The target is a DUF4160 domain-containing protein from Pseudomonadota, possibly just one domain of it: MVTIYRAHGMRFVIYTHDHEPPHVHVLGNGELKVALSPDGALPQLIYAIGMKAADRRRAMDVVLERQAAFMTHWRSIHGDEE

The starting design is a 79-residue helical minibinder: NKFSRAQLKAMFDEEEESAGEAIMAVREVEAEEGRELSDKERKKIIIENFRKSPKMQKFLRKKGVSADEFADFVVWFIR

The site spans the target's strands and neighbouring loops. Target Ile46, Tyr47 and Ile49 offer a largely nonpolar surface, while target Arg11, His23, His25, Glu31 and Lys33 supply polar and charged groups. The loops contribute target Met1 and the stretch from Tyr15 to His19.

All structures and outcomes here are a structural model's predictions, plausible but untested by experiment. Each variant is made from, and compared with, the best design so far, called the incumbent. Residues belong to the binder unless marked as the target's.

## Variant 1: position 20

Threonine goes in place of Gly20, which grazes target Ile49 from helix 2. The result is a predicted loss. Thr20 rests against target Ile49, but Phe77 loses its packing with target Ile46, and Ile78 with target Tyr47. The added bulk may displace helix 5.

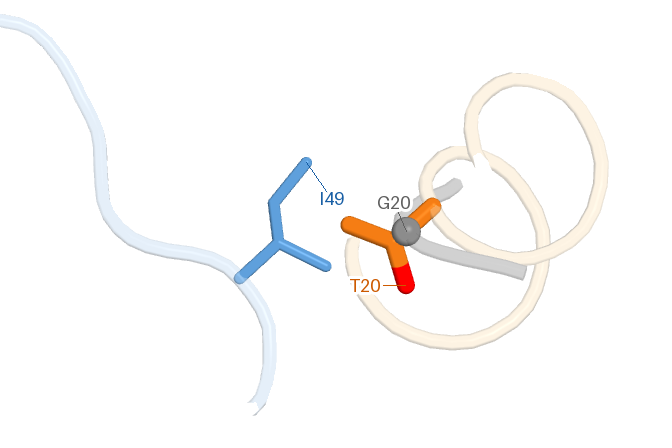
Threonine in place of Gly20 beside target Ile49, with the old side chain gray, the new one orange and the target's residues blue. In every panel, a dashed line is a polar contact in that particular model; the text counts only contacts that most of the models share.

## Variant 2: position 77

The edit is aspartate in place of Phe77, a helix 5 residue lying against target Ile46 and Tyr47, its backbone hydrogen-bonded to target Lys33. The modelled interaction gets weaker. Of those partners, Asp77 loses only target Ile46, but a carboxylate probably suits this nonpolar surface poorly.

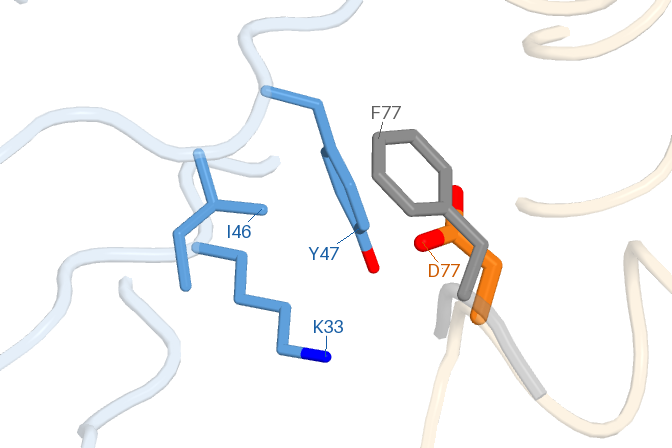
Aspartate in place of Phe77, with target Lys33, Ile46 and Tyr47.

## Variant 3: positions 20 and 36

This variant has leucine in place of Gly20, near target Ile49, and proline in place of Glu36. That loop glutamate leans on target Tyr15 and hydrogen-bonds to the backbone of target Met1, Thr16 and His17, and to the last two side chains. A large predicted loss follows, with no reliable placement of the binder. Proline cannot reproduce the carboxylate's bonds, though crowding by leucine may contribute.

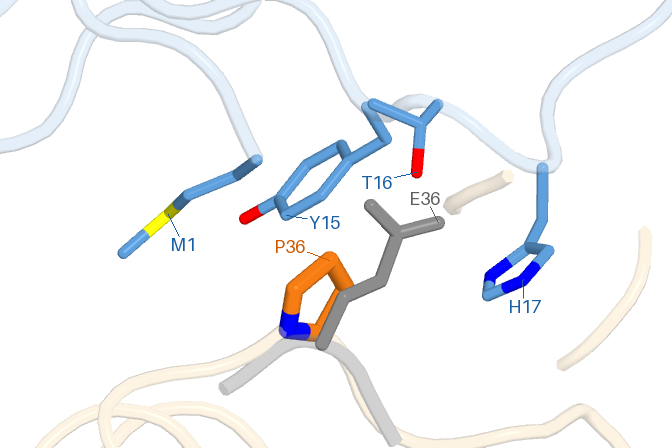
Proline in place of Glu36, overlaid on the incumbent's pose, with target Met1, Tyr15, Thr16 and His17.

## Variant 4: positions 78 and 79

Tyrosine comes in place of Ile78, which contacts target Tyr47, and lysine in place of the terminal Arg79, whose backbone hydrogen-bonds to target His23, His25 and Lys33. The modelled interaction gets much weaker. The pose is too uncertain to explain why, although the larger ring might fit badly.

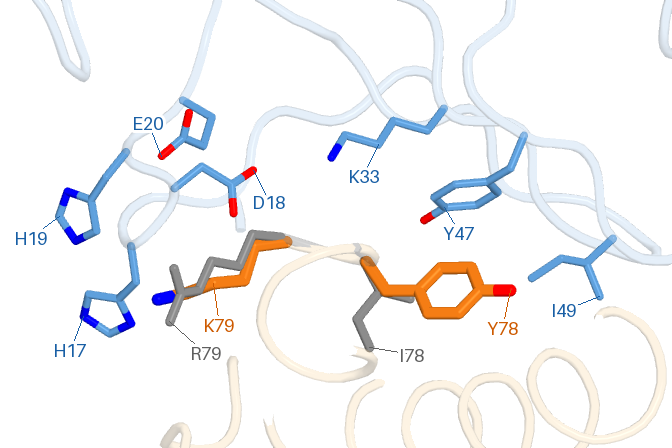
Tyrosine in place of Ile78 and lysine in place of Arg79, with target residues including Asp18, Lys33 and Tyr47.

## Variant 5: positions 16 and 36

Arginine in place of Glu16, which skims target Ala48 from helix 2, accompanies tyrosine in place of Glu36, the partner of the target's loops. The predicted loss is large, and the model cannot settle on a pose. Removing the Glu36 carboxylate is again a plausible cause, but the charge reversal could also matter.

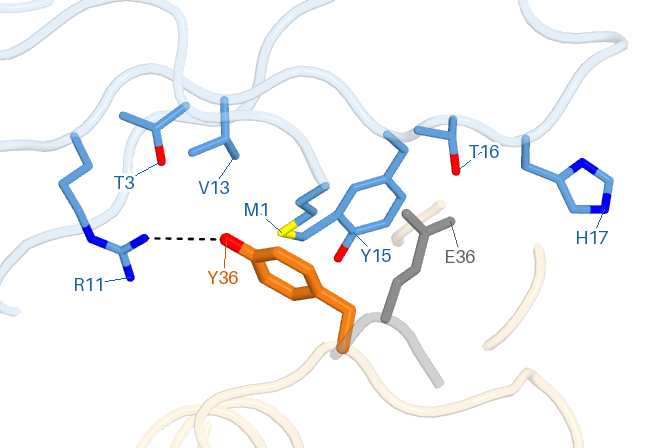
Tyrosine in place of Glu36, with target residues including Met1, Tyr15, Thr16 and His17.

## Variant 6: positions 24 and 78

Leucine goes in place of Met24, which sits against target Gly30 and Ile49, and methionine in place of Ile78, against target Tyr47. This brings a predicted gain, and the variant becomes the incumbent.

Leu24 keeps the same partners, while Met78 makes only light contacts. Along helix 2, Glu16 now meets target Ile49, Ile23 moves from target Ile49 to Tyr47, and Arg27 switches its hydrogen bond from target Tyr15 to His25. The helix may be better seated, though neither edit can be credited alone.

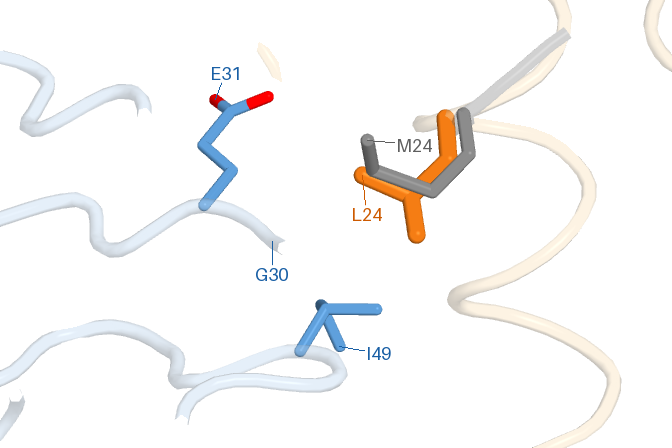
Leucine in place of Met24, with target Gly30, Glu31 and Ile49.

## Variant 7: positions 36 and 78

The edits are leucine in place of Glu36, still bonded to the target's loops, and alanine in place of Met78, which brushes target Asp18, His25, Lys33 and Tyr47. The modelled interaction weakens sharply. Ala78 remains loosely engaged, and Leu36 lies against target Met1 and Tyr15 without hydrogen bonds. This suggests that nonpolar contact cannot replace the glutamate's polar network.

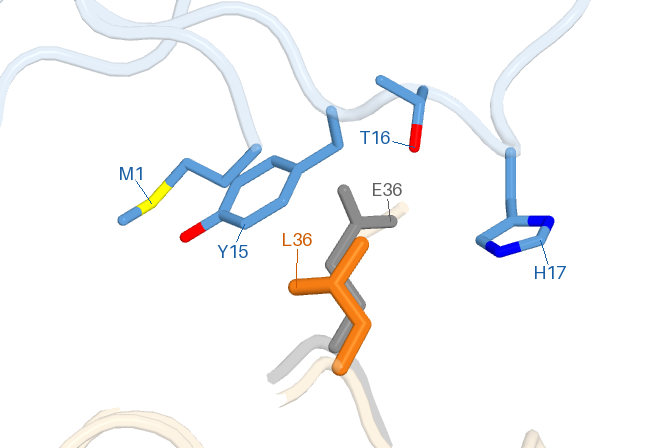
Leucine in place of Glu36, with target Met1, Tyr15, Thr16 and His17.

## Variant 8: positions 24 and 36

Lysine in place of Leu24, which covers target Gly30 and Ile49, is paired with proline in place of Glu36 at the target's loops. The outcome is a large predicted loss. Lys24 hardly reaches target Ile49, and Pro36 retains only target Tyr15. Lost packing and lost hydrogen bonds probably both count.

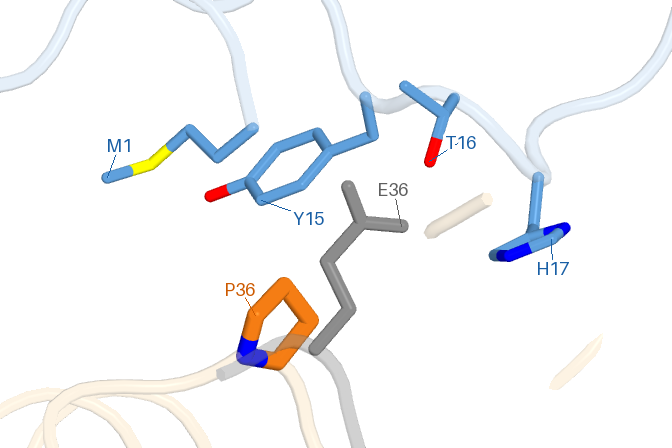
Proline in place of Glu36, with target Met1, Tyr15, Thr16 and His17.

## Variant 9: positions 15 and 68

Isoleucine stands in place of Glu15, in a loop, and glutamate in place of Asp68, in helix 5. Neither original residue has a lasting target contact. The prediction is essentially unchanged, and the incumbent stays. The new residues also find no partner, which likely explains the indifference.

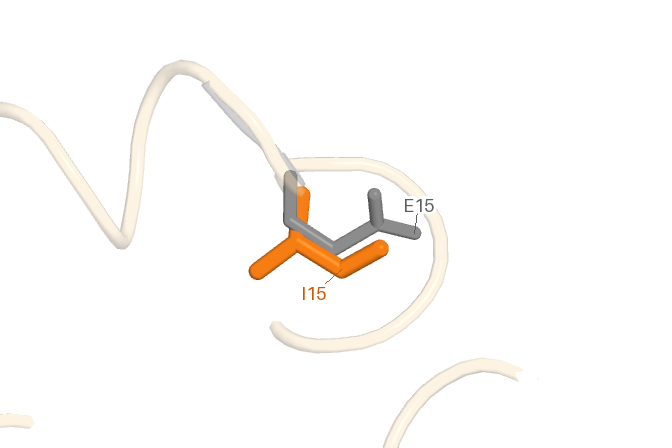
Isoleucine in place of Glu15, with no target residue near enough to draw.

## Variant 10: position 31

The edit is glutamate in place of Ala31, a helix 2 residue with no consistent target contact. The modelled interaction gets stronger, and the edit is carried forward. The binder's new Glu31 forms a salt bridge with target Arg11. With no other edit involved, reaching this positive charge is the likely source of the gain.

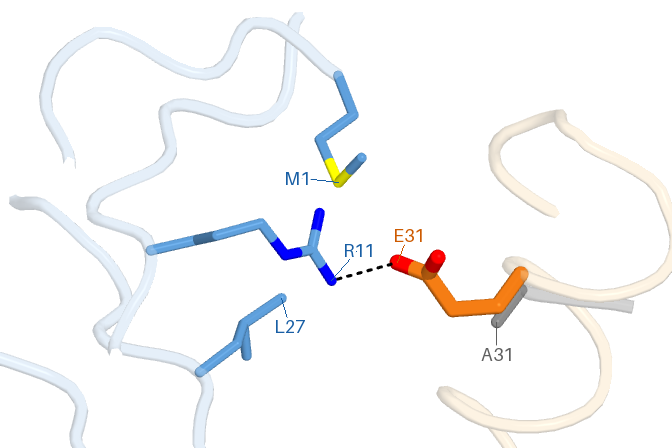
Glutamate in place of Ala31, with target Met1, Arg11 and Leu27.

## Variant 11: positions 12 and 36

Serine comes in place of Phe12, which meets target Ile49 from helix 1, and glutamine in place of Glu36, bonded to target Met1, Thr16 and His17. There is a large predicted loss and no dependable pose. Glutamine has roughly glutamate's shape without its charge, so charge may matter here, but losing the aromatic ring confounds that reading.

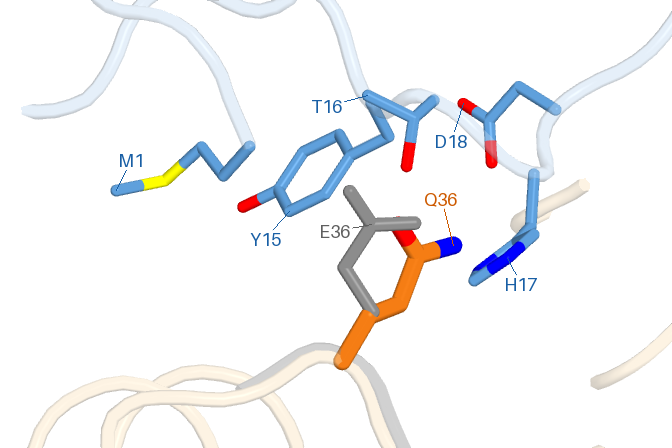
Glutamine in place of Glu36, overlaid on the incumbent's pose, with target Met1 and Tyr15 through Asp18.

## Variant 12: positions 42 and 77

Methionine goes in place of Arg42, which grazes target Tyr15 and Asp18 from helix 3. Leucine goes in place of Phe77, the partner of target Lys33, Ile46 and Tyr47. A predicted gain makes this the incumbent.

Met42 has no steady partner. Leu77 keeps target Tyr47 and the backbone bond to target Lys33. Lys9 now hydrogen-bonds to the backbone of target Ile46, Phe12 reaches target Tyr47, and Arg27 regains its bond to target Tyr15. A smaller residue at 77 may let helix 1 approach. Aspartate brings the same helix 1 contacts in variant 2, so staying nonpolar seems important, although Met42's share is unknown.

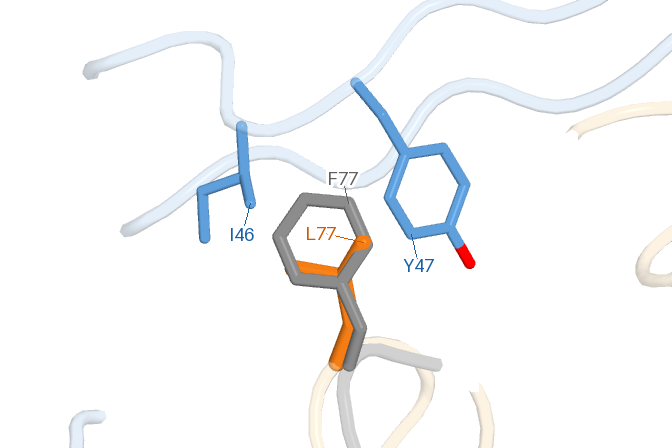
Leucine in place of Phe77, with target Ile46 and Tyr47.

## Variant 13: position 21

Here asparagine is in place of Glu21, a helix 2 residue without a stable target contact. The modelled interaction holds about level, and the edit is not kept. Asn21 only skims target Ile49, and a new bond from the Met78 backbone to target His25 brings no evident benefit.

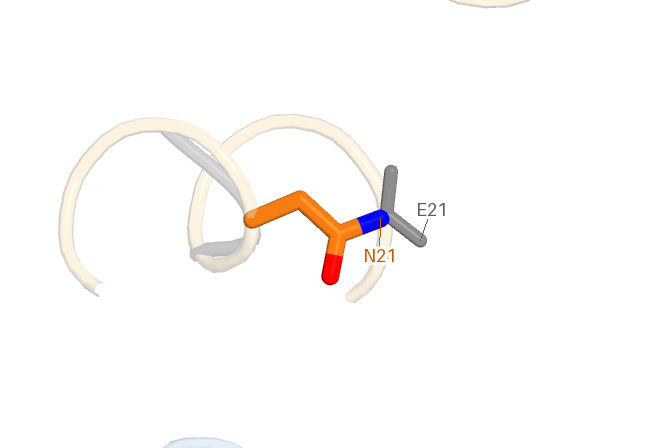
Asparagine in place of Glu21, with no target residue close enough to show.

## Variant 14: positions 9 and 78

Glutamate in place of Lys9, which bonds to the backbone of target Ile46, comes with isoleucine in place of the lightly engaged Met78. The modelled interaction gets weaker. Ile78 settles against target Tyr47, but Ile23 loses that contact and Arg27 its bond to target Tyr15. Glu9, unable to donate lysine's hydrogen bond, has no partner. Either edit could be responsible.

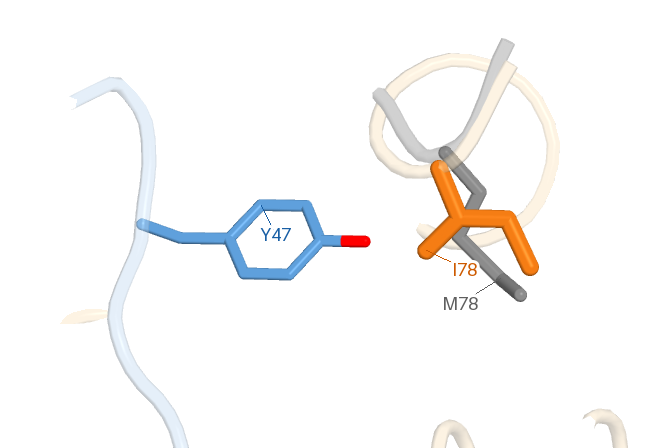
Isoleucine in place of Met78, with target Tyr47.

## Variant 15: positions 23 and 36

This variant has tyrosine in place of Ile23, which rests on target Tyr47, and tryptophan in place of Glu36 at the target's loops. The predicted loss is large, and the binder's placement becomes uncertain. The missing carboxylate is a likely cause, perhaps compounded by two bulky rings.

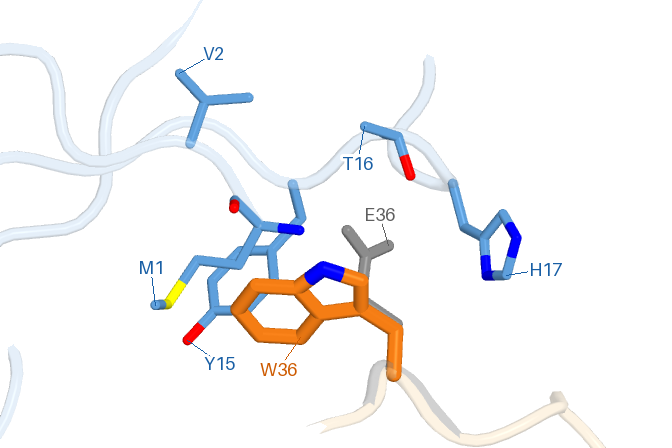
Tryptophan in place of Glu36, overlaid on the incumbent's pose, with target Met1, Val2, Tyr15, Thr16 and His17.

## Variant 16: positions 21 and 27

Methionine goes in place of the unengaged Glu21, and valine in place of Arg27, which hydrogen-bonds to target Tyr15 and His25 and forms a salt bridge with target Glu31. The modelled interaction becomes far weaker. Met21 finds no partner, and Val27 merely lies against target Glu31. Since position 21 tolerates asparagine, losing arginine's reach and charge is the likelier cause, despite a new bond from Glu30 to target Tyr15.

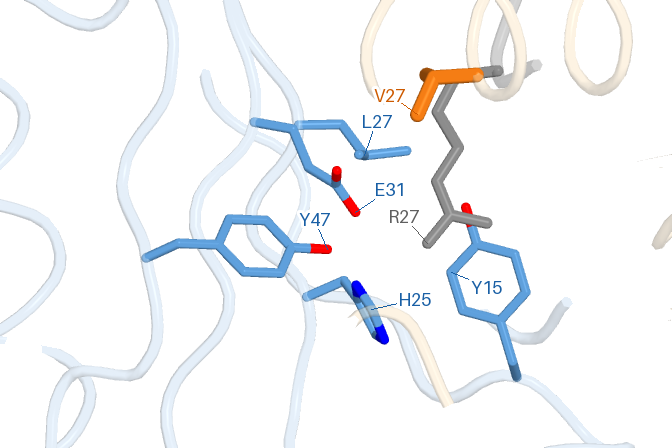
Valine in place of Arg27, with target Tyr15, His25, Leu27, Glu31 and Tyr47.

## Variant 17: position 23

The edit is alanine in place of Ile23, the helix 2 neighbour of target Tyr47. No clear predicted gain or loss results, so the incumbent stands. Ala23 just brushes target Ile49, while Glu16 trades its packing there for a hydrogen bond to the backbone of target Gly50. Either that compensates, or the isoleucine contributes little.

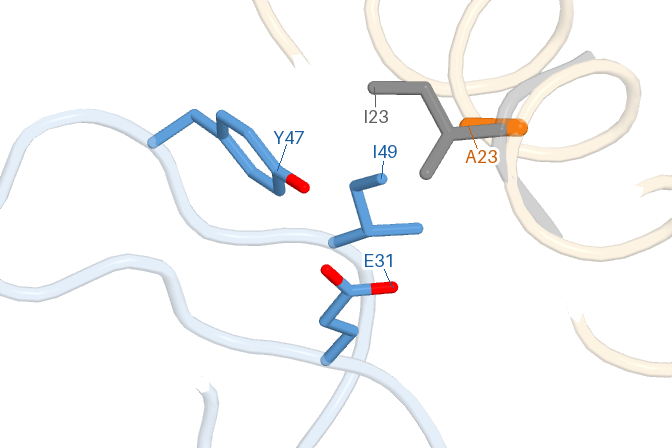
Alanine in place of Ile23, with target Glu31, Tyr47 and Ile49.

## Variant 18: position 79

Glutamate comes in place of Arg79, which now lies along target His17, Asp18 and His19, forming a salt bridge with the aspartate. The prediction scarcely moves, and arginine stays. Glu79 still contacts target Asp18, and its backbone bonds to target His23 and the backbone of target His19. These bonds may offset the lost salt bridge.

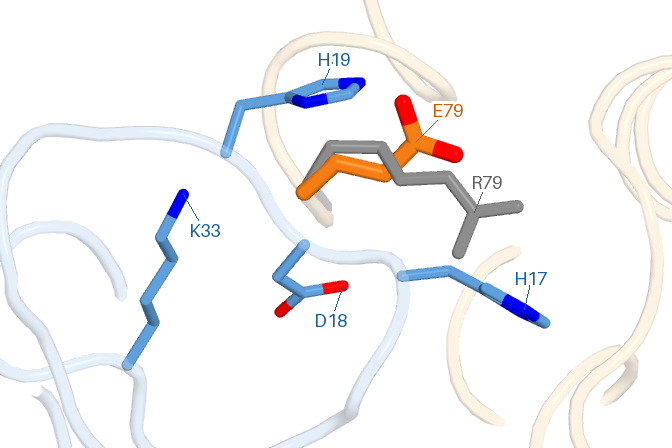
Glutamate in place of Arg79, with target His17, Asp18, His19 and Lys33.

## Variant 19: positions 24 and 77

Glutamate in place of Leu24, against target Gly30 and Ile49, joins methionine in place of Leu77, which contacts target Tyr47 and Lys33. Together they give a predicted loss. Met77 keeps those partners and adds target Ile46, whereas Glu24 only grazes target Ile49. Charge at a nonpolar contact is the probable problem, though the edits are not separated.

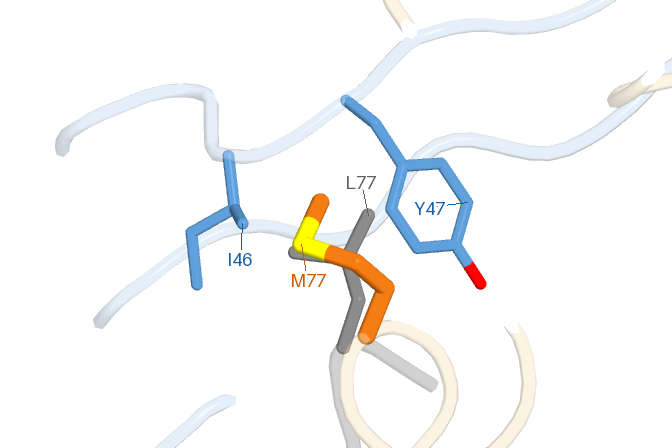
Methionine in place of Leu77, with target Ile46 and Tyr47.

## The final design and what the target wants

The best design is variant 12, a large predicted gain over the start. It carries leucine in place of Met24, glutamate in place of Ala31, methionine in place of Arg42, leucine in place of Phe77 and methionine in place of Ile78.

Its interface is modelled with confidence, and its sequence is: NKFSRAQLKAMFDEEEESAGEAILAVREVEEEEGRELSDKEMKKIIIENFRKSPKMQKFLRKKGVSADEFADFVVWLMR

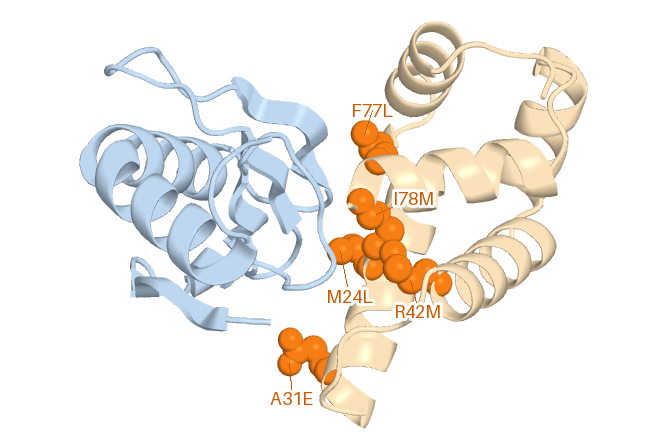
The final complex, with the target pale blue, the binder pale orange and side chains that differ from the start as orange spheres.

The predictions favor well-placed charges beside a nonpolar patch. Glu36 supplies a carboxylate to the target's loops, and every variant replacing it shows a large predicted loss, although each also carries another edit. Position 27 appears to need a long, positive hydrogen-bond donor for target Tyr15, His25 and Glu31. Glutamate at binder position 31, facing target Arg11, is the only predicted gain traced to a single edit.

Around target Tyr47 and Ile49, the predictions favor leucine at positions 24 and 77, supported by Phe12 and by Lys9 bonding to the target's backbone. Methionine at 78 accompanies the better designs, but its own contribution is unresolved. Positions 15, 21, 23, 68 and 79 each tolerate at least one substitution.

The predictions argue against removing Glu36 or Arg27, putting charge at positions 24 or 77, and enlarging Gly20. They also favor judging the interface as a whole, since a new contact at one position can cost others elsewhere.